# Fitting an antibody to the helices of a HEAT repeat protein

A helical surface that mixes carboxylates with exposed aromatic and aliphatic side chains poses a double problem: a binder must cover the greasy patches without stranding the charges beside them. Here the surface belonged to a HEAT repeat domain-containing protein from Micromonosporaceae, possibly a single domain of it, and the binder was an antibody Fv. All structures and binding effects described here were computed, not measured.

Target sequence: MLRNAQGDYARSLKLMRDKDPQLSEDGFHLLTLIAADHIDELIQEYRRDGPHRYWLLELIAGAGSPRAFDVLAEALDHEEESYRSRAEGGLRALDTKEARRLLFERGRRTR

Starting Fv: VH: EVQLVESGGGLVQPGGSLRLSCAASGLPYSSLFERWVRQAPGKGLEWVSLINLDGTTSYADSVKGRFIISRHNSKNILYLQMNSLRAEDTAVYFCARHVLPPPTLVWGQGTAVTVSA VL: DIQLTQSPSFLSASVGDRVTITCRASQGDDDLIAWYQQKPGRAPKLLIYAFGLLVSGVPSRFSGSGSGTVFTLTISSLQPEDFATYYCQQLGFRSNTFGQGTKLEIK

This is the structural model for those sequences.
């Protein structure tokens, strides 16, 4: 049941990109509400490697969508520890057979 | 579950200073956005300050130049340094942070600041 | 800056009543209103996100609606735990001002 405009992804993303941290926070929070419904758009934005890339990873990892598996798996090899930690958290939250297997195999490899 | 506990409030004279702290527990991570909101006795809510993940800050006009928000990421503590305090700063100060999943806003119980001669 | 005006400021009602609280913004916007509940001596609790979405765990008797500059919070059948002060907040504008609040008391 829709009581608001559900196509507000573009508006929320524009807010998140605002230089004013109050507006960018509003944009991020709005995106968290609709992240699962717009997971493909969020992944596309993440792959453009533009500003706020880590914030996009947070949205993708928090969406709870199995469609995020490939992005999260790639981020396990990211050069920055924050990306690797968030990707691990996202994969644990998905808790699919594929995610569990990936995390197990990588734990053995990094030993 | 995430819990936030504010401390550092008290009675102070006009022109004085206080430092508020907000300790987070339950999840050992920093939020992307952390904020302070205050409520004067018998009044409504008033946003005070915010800090985002990259350390960018924003302040209400009423506190600019007097208040400084900061955080200690490894300790999960948010601070509000309040200088040049005025009677109109008298309020209960709440910290809040956005958490997920699921998305929600977690608040502390508040710490009272009284500015009185 | 945006100004939010709530009406009524004070409301007395009985358990089981349908209650409506209005929030009027000084500038037009697209349903980016959040609603909070606050009980005396407690921190505010977010009830309704923008887009009219209920926060997880909030009872379905709460609903938000509205468009343009006028927004409402409705409680379809008032329960004893619903007596509190309610605030609206508009997102997406530079000012992070809350409405002045609506105190809902038992009749």
């Amino acid at each position: 049941m829709l009581r608001n405009a559900q196509g507000d992804y573009a508006r929320s993303l524009k807010l998140m990109r605002d230089k004013d941290p109050q507006l960018s926070e509003d944009g991020f929070h709005l995106l968290t509400l609709i992240a699962a419904d717009h997971i493909d758009e969020l992944i596309q934005e993440y792959r453009r490697d533009g500003p706020h890339r880590y914030w996009l990873l947070e949205l993708i990892a928090g969406a709870g969508s199995p469609r995020a598996f490939d992005v999260l798996a790639e981020a396990l090899d990211h050069e920055e520890e924050s990306y690797r930690s968030r990707a691990e958290g996202g994969l644990r939250a998905l808790d699919t057979k594929e995610a569990r297997r990936l995390l197990f195999e990588r734990g053995r490899r990094t030993r | 579950e995430v819990q936030l506990v504010e401390s550092g409030g008290g009675l102070v004279q006009p022109g004085g200073s206080l430092r508020l702290s907000c300790a987070a527990s339950g999840l050992p991570y920093s939020s992307l956005f952390e904020r302070w909101v205050r409520q004067a006795p018998g009044k409504g809510l008033e946003w005070v300050s915010l800090i985002n993940l990259d350390g960018t800050t924003s302040y209400a006009d009423s506190v600019k130049g007097r208040f400084i928000i900061s955080r200690h990421n490894s300790k999960n503590i948010l601070y509000l340094q309040m200088n040049s305090l005025r009677a109109e700063d008298t309020a209960v100060y709440f910290c809040a942070r956005h958490v997920l999943p699921p998305p929600t806003l977690v608040w502390g119980q508040g710490t009272a600041v009284t500015v009185s001669a | 800056d945006i100004q939010l005006t709530q009406s009524p400021s004070f409301l007395s009602a009985s358990v089981g009543d349908r209650v409506t609280i209005t929030c009027r913004a000084s500038q037009g916007d697209d349903d980016l209103i959040a609603w909070y509940q606050q009980k005396p001596g407690r921190a505010p609790k977010l009830l309704i996100y923008a887009f009219g979405l209920l926060v997880s765990g909030v009872p379905s008797r709460f609903s938000g609606s509205g468009s343009g500059t006028v927004f409402t919070l409705t409680i379809s059948s008032l329960q004893p735990e619903d007596f509190a002060t309610y605030y609206c907040q508009q997102l997406g504008f530079r000012s992070n001002t809350f409405g002045q609040g609506t105190k809902l008391e038992i009749k």

H: and L: mark the antibody's heavy and light chains, each numbered sequentially, and unprefixed residues belong to the target. Each round mutated the baseline, the best design up to that point.

## Round 1

Mutating H:Leu32 to Met and L:Gly52 to Ile was predicted to compromise affinity. In CDR-H1, the leucine had rested against Phe28, Tyr54 and Glu58, while the glycine had no stable contact. The variant could not be placed reliably, leaving the cause unclear.

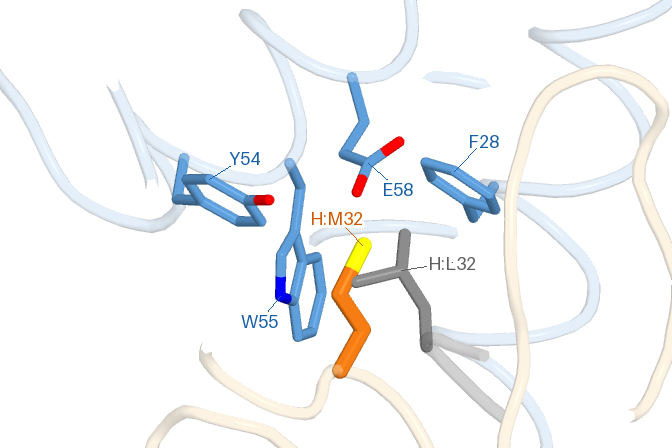
H:Leu32 to Met near Phe28, Tyr54, Trp55 and Glu58, with the old side chain gray, the new one orange and target residues blue. Here and below, any dashes link polar atoms that lie close in one sampled model; some don't hold up in repeat predictions, and the text doesn't count them.

## Round 2

There was reason to expect weaker binding from H:Pro103 to Arg, L:Asp30 to Glu and L:Phe93 to Trp. The CDR-H3 arginine hydrogen-bonded to the backbone of Thr32 and Gly62 but gave up proline's contact with Leu33. The longer L:Glu30 lost aspartate's salt bridge to Arg11, a plausible cost, and L:Trp93 only grazed Leu23.

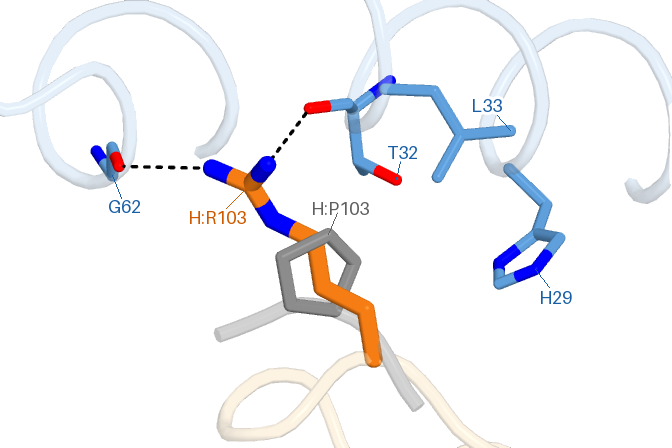
H:Pro103 to Arg near His29, Thr32, Leu33 and Gly62.

## Round 3

Given H:Phe33 to Leu and H:Leu50 to Phe, the model expected diminished binding. H:Phe33 had spanned Ser24, Glu25, Phe28 and Trp55, whereas leucine reached only Glu25, suggesting that this patch needed a broad ring. In CDR-H2, H:Phe50 merely kept the existing contacts with Pro21, Gln22 and Glu25.

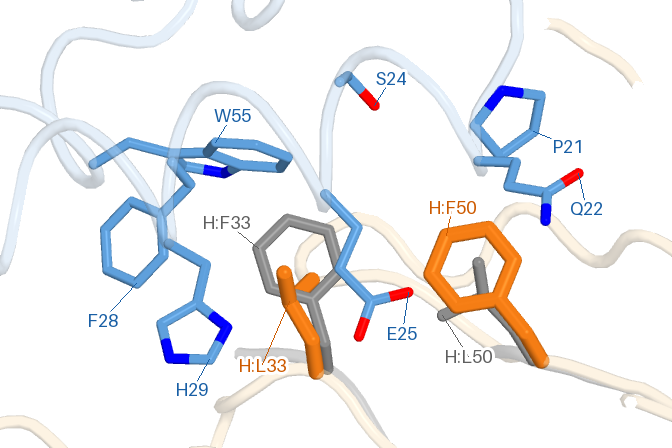
H:Phe33 to Leu and H:Leu50 to Phe near Pro21, Glu25, Phe28 and Trp55.

## Round 4

The CDR-L2 mutations L:Phe51 to Tyr and L:Gly52 to Lys lowered predicted affinity. The phenylalanine had lain against Asp8, Leu30 and Ile34, but neither new residue held a lasting contact. Losing that largely hydrophobic packing may have been the cost.

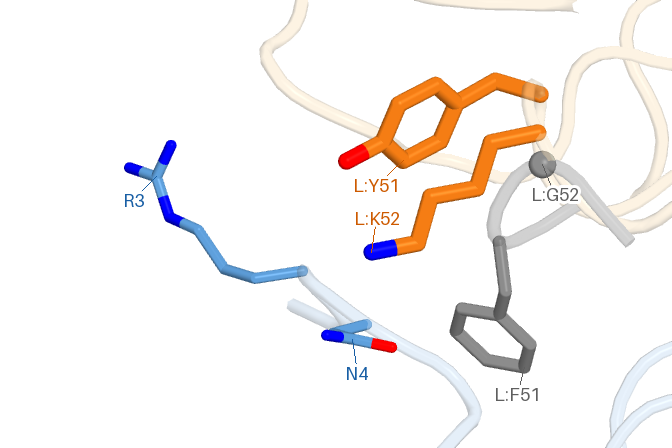
L:Phe51 to Tyr and L:Gly52 to Lys near Arg3 and Asn4, with the old binder laid onto the new pose.

## Round 5

H:Phe33 to Tyr with L:Phe93 to Glu gave reason to expect much weaker binding. No trustworthy pose emerged, so explanations were speculative. A hydroxyl might have fitted poorly where H:Phe33 had packed, or the new carboxylate might have repelled Asp26, which L:Phe93 had brushed.

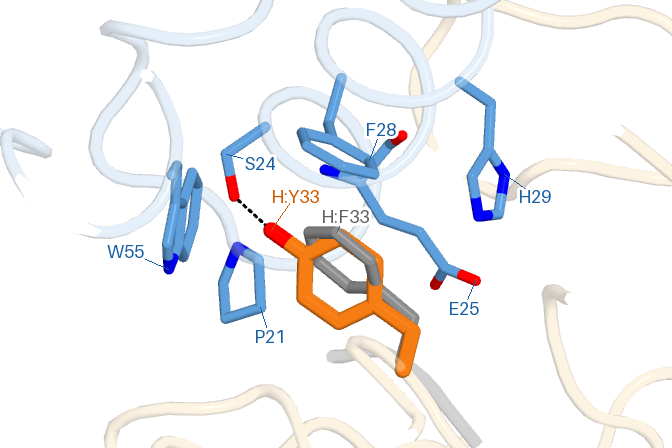
H:Phe33 to Tyr near Ser24, Glu25, Phe28 and Trp55.

## Round 6

With H:Pro103 to Gly and L:Asp29 to Arg, modelled binding was essentially unaltered, and the baseline stood. Glycine only skimmed Thr32 and Leu33, where proline had packed, and L:29 stayed out of steady contact. Elsewhere, L:Arg94 lost its salt bridge to Asp20, perhaps offset by H:Leu53 reaching Phe28 and L:Phe51 reaching Arg3.

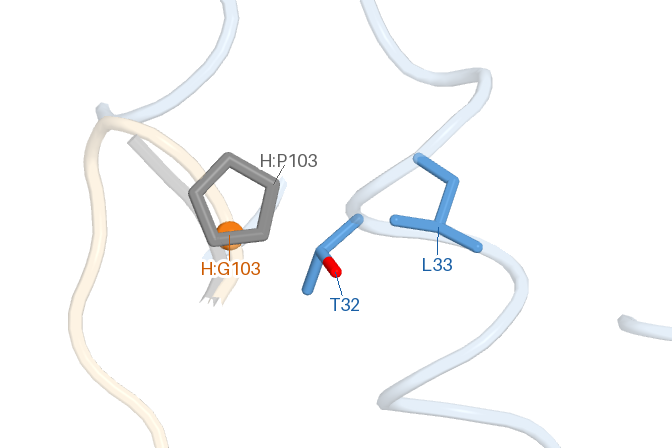
H:Pro103 to Gly near Thr32 and Leu33.

## Round 7

Mutating H:His98 to Phe and H:Leu100 to Tyr was predicted to boost affinity greatly, and both entered the baseline. H:Phe98 kept histidine's contacts with His29 and Thr32 using a less polar ring. H:Tyr100 retained leucine's packing on Thr32 and Gly62, added Leu59, and hydrogen-bonded to the backbone of Leu59, Gly62 and Ala63. Tyrosine can both cover a surface and satisfy exposed backbone groups, an attractive explanation, although neither mutation was tested alone.

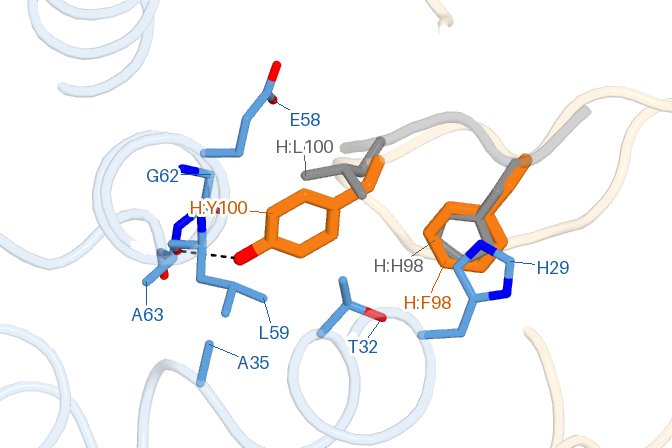
H:Leu100 to Tyr and H:His98 to Phe near His29, Thr32, Leu59, Gly62 and Ala63.

## Round 8

There was reason to expect that H:Ser58 to Val and L:Gly92 to Tyr would weaken binding. Valine firmed up a marginal contact with Pro21. The CDR-L3 tyrosine hydrogen-bonded to Arg11 and leaned on Leu15 and Asp26, but glycine's backbone hydrogen bond to Asp26 disappeared. The added packing did not explain the decline, though that lost bond might have contributed.

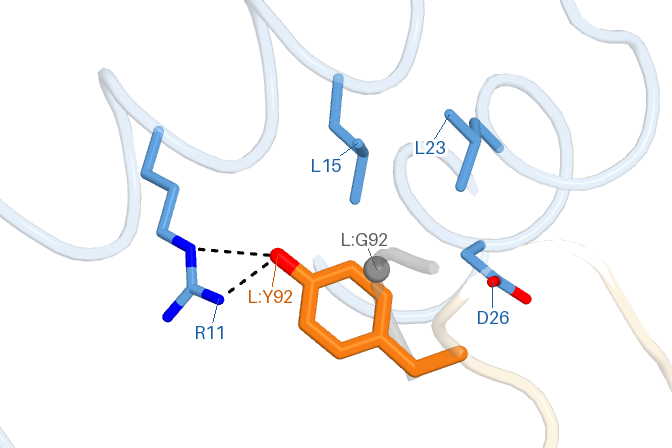
L:Gly92 to Tyr near Arg11, Leu15, Leu23 and Asp26.

## Round 9

Given H:Thr56 to Asn, H:Ser58 to Val and H:Pro103 to Leu, the model expected improved binding, and all three were carried forward. H:56 and H:58 had scarcely reached Pro21. Now both packed against it, with the asparagine also hydrogen-bonding to the Lys19 backbone and the valine meeting Gln22. The pose shifted, and H:Leu103 lay on His29 instead of Thr32 and Leu33. A closer CDR-H2 fit was a plausible but unisolated cause.

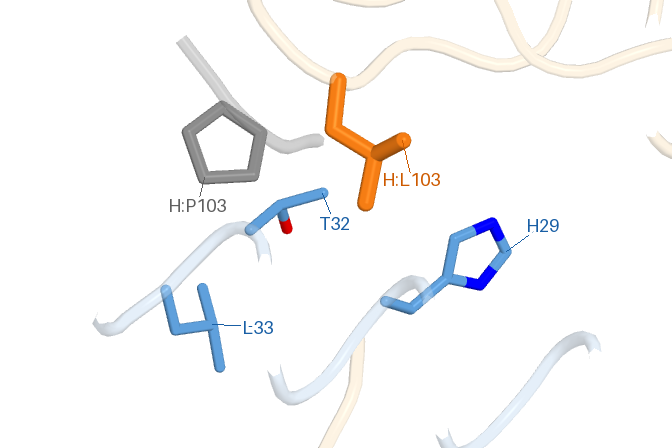
H:Pro103 to Leu near His29, Thr32 and Leu33.

## Round 10

The mutations H:Phe33 to Trp and L:Leu53 to Ile were predicted to spare affinity, and neither was adopted. Tryptophan preserved phenylalanine's packing and added hydrogen bonds to Ser24 and the Pro21 backbone, while isoleucine met Leu33 as leucine had. The site evidently had room for an indole, though the extra bonds brought no net gain.

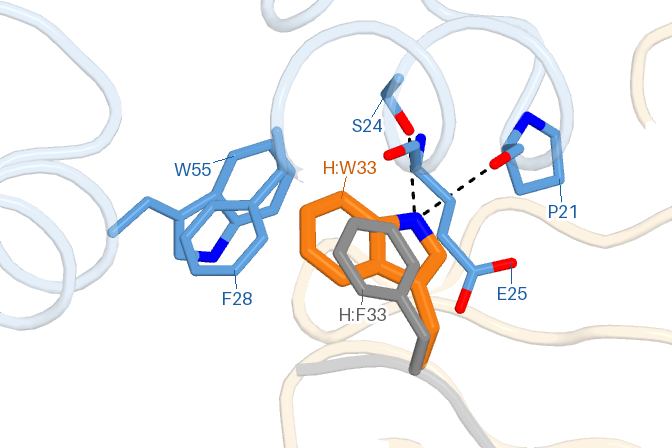
H:Phe33 to Trp near Pro21, Ser24, Glu25, Phe28 and Trp55.

## Round 11

H:Pro28 to Lys, H:Leu53 to Phe and L:Phe51 to Tyr gave reason to expect far weaker binding. Lysine lost proline's backbone hydrogen bond to Ser85, and H:Phe53 kept Tyr54 but not Trp55. Nearby, H:Asn52 let go of Pro21 and Ser24. L:Tyr51 traded Gln6 for Leu2 and a hydrogen bond to the Asn4 backbone, which apparently could not make up for the heavy-chain losses.

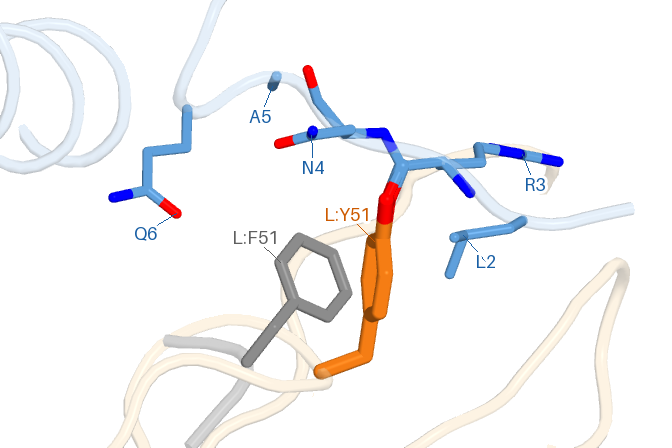
L:Phe51 to Tyr near Leu2, Arg3, Asn4 and Gln6.

## Round 12

With H:Tyr29 to Leu and H:Leu53 to Trp, expected binding was greatly diminished. The tyrosine had covered Ser85 and Arg86, but leucine only brushed Tyr54. H:Trp53, like phenylalanine before it, missed Trp55, and H:Asn52 again lost its hydrogen bond to Ser24. The repetition suggested that bulky rings at H:53 disturbed the neighbouring fit.

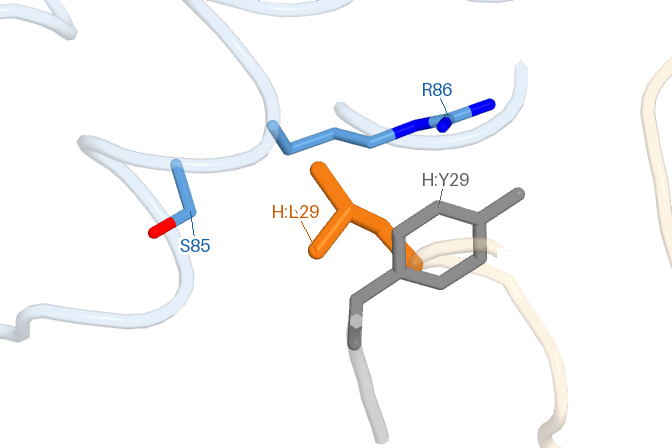
H:Tyr29 to Leu near Ser85 and Arg86, with the old binder laid onto the new pose.

## Round 13

Mutating L:Leu91 and L:Gly92 both to Tyr was predicted to boost affinity, and the pair joined the baseline. L:91 remained marginal, but L:Tyr92 packed against Leu2, His29 and Leu33, and its backbone hydrogen bond moved from Asp26 to His29. L:Arg94 gained a backbone hydrogen bond to Asp26. The same tyrosine had faced Arg11 in round 8, so its value probably depended on the pose and its neighbours.

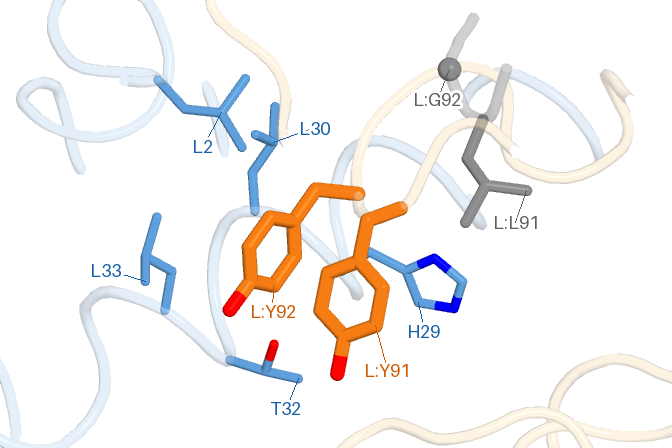
L:Gly92 to Tyr and L:Leu91 to Tyr near Leu2, His29 and Leu33, with the old binder laid onto the new pose.

## Round 14

There was reason to expect much weaker binding after H:Tyr100 to Leu and L:Arg94 to Tyr. Leucine met only Phe28, abandoning Thr32, Gly62 and the hydrogen bonds to Gly62 and Arg86. L:Tyr94 made no steady contact, forfeiting arginine's salt bridge and backbone hydrogen bond to Asp26. Either loss could have been costly.

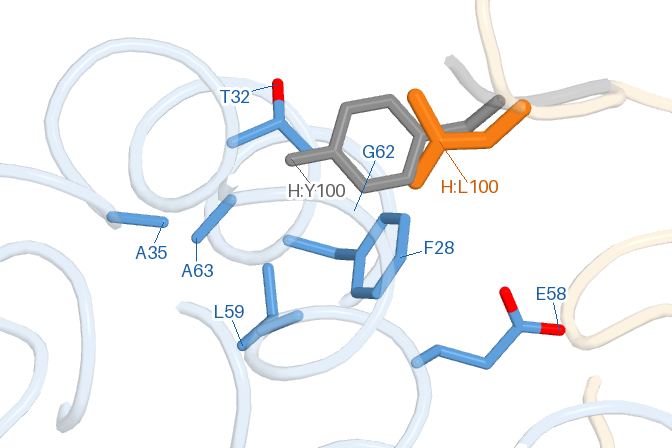
H:Tyr100 to Leu near Phe28, Thr32 and Gly62.

## Round 15

Given H:Leu50 to Val and L:Asp31 to Glu, the model expected sharply diminished binding. Valine, probably too short, lost leucine's packing on Pro21 and Gln22, while L:31 moved from Leu2 to Met1. The pose shifted, and H:Val58 also left Pro21.

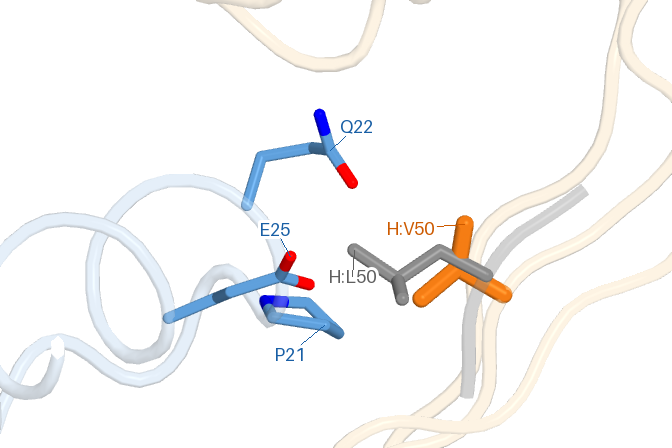
H:Leu50 to Val near Pro21, Gln22 and Glu25.

## Round 16

The mutations H:Leu32 to Ile, H:Thr57 to Phe and H:Leu103 to Pro were predicted to compromise affinity. Isoleucine still met Phe28, Tyr54, Trp55 and Glu58, H:57 still grazed Pro21, and proline stayed on His29. These contacts did not explain the decline, although L:Phe51 lost Leu33 and L:Tyr92 lost its hydrogen bond to His29.

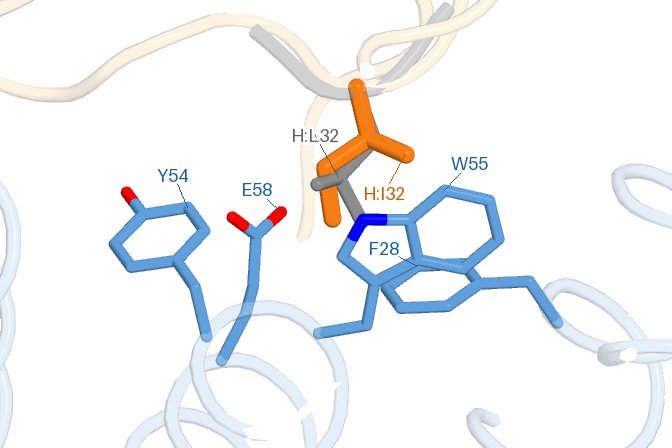
H:Leu32 to Ile near Phe28, Tyr54, Trp55 and Glu58.

## What this target wants from a binder

The best design came from round 13 and combined the mutations of rounds 7, 9 and 13. Its predicted binding was far better than that of the starting Fv, with a confidently modelled interface.

Final Fv: VH: EVQLVESGGGLVQPGGSLRLSCAASGLPYSSLFERWVRQAPGKGLEWVSLINLDGNTVYADSVKGRFIISRHNSKNILYLQMNSLRAEDTAVYFCARFVYPPLTLVWGQGTAVTVSA VL: DIQLTQSPSFLSASVGDRVTITCRASQGDDDLIAWYQQKPGRAPKLLIYAFGLLVSGVPSRFSGSGSGTVFTLTISSLQPEDFATYYCQQYYFRSNTFGQGTKLEIK

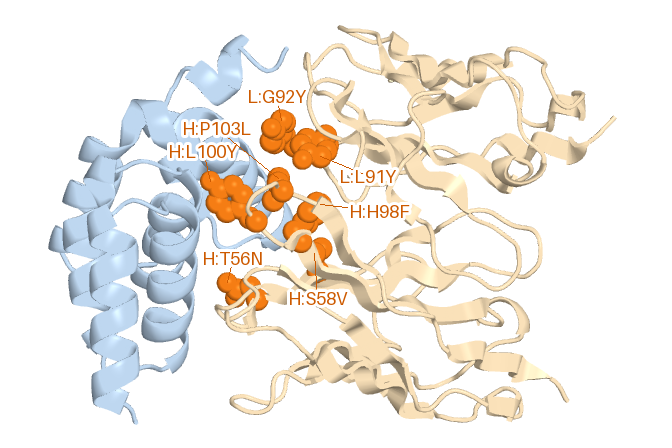
The final complex, with the target pale blue, the binder pale orange and side chains that differ from the start as orange spheres.

The predictions favored a hydrophobic centre over Phe28, Tyr54 and Trp55, built from leucines at H:32 and H:53 and phenylalanine or tryptophan at H:33. Around Pro21, they favored leucine at H:50, valine at H:58 and hydrogen-bonding asparagines at H:52 and H:56. H:Phe98, H:Leu103 and L:Tyr92 covered His29, while H:Tyr100 supplied a ring and hydrogen bonding at Gly62. H:Pro28 and H:Tyr29 held the edge at Ser85 and Arg86. The carboxylates Glu25 and Asp26 paired with H:Arg35 and L:Arg94, respectively.

Because mutations came in groups, the warnings were inferences. The predictions argued against replacing the rings at H:29, H:33 or H:100 with leucine, putting aromatics at H:53, resizing H:Leu50 or removing the charge at L:94. They favored new contacts that left the surrounding packing and charge pairs well supported.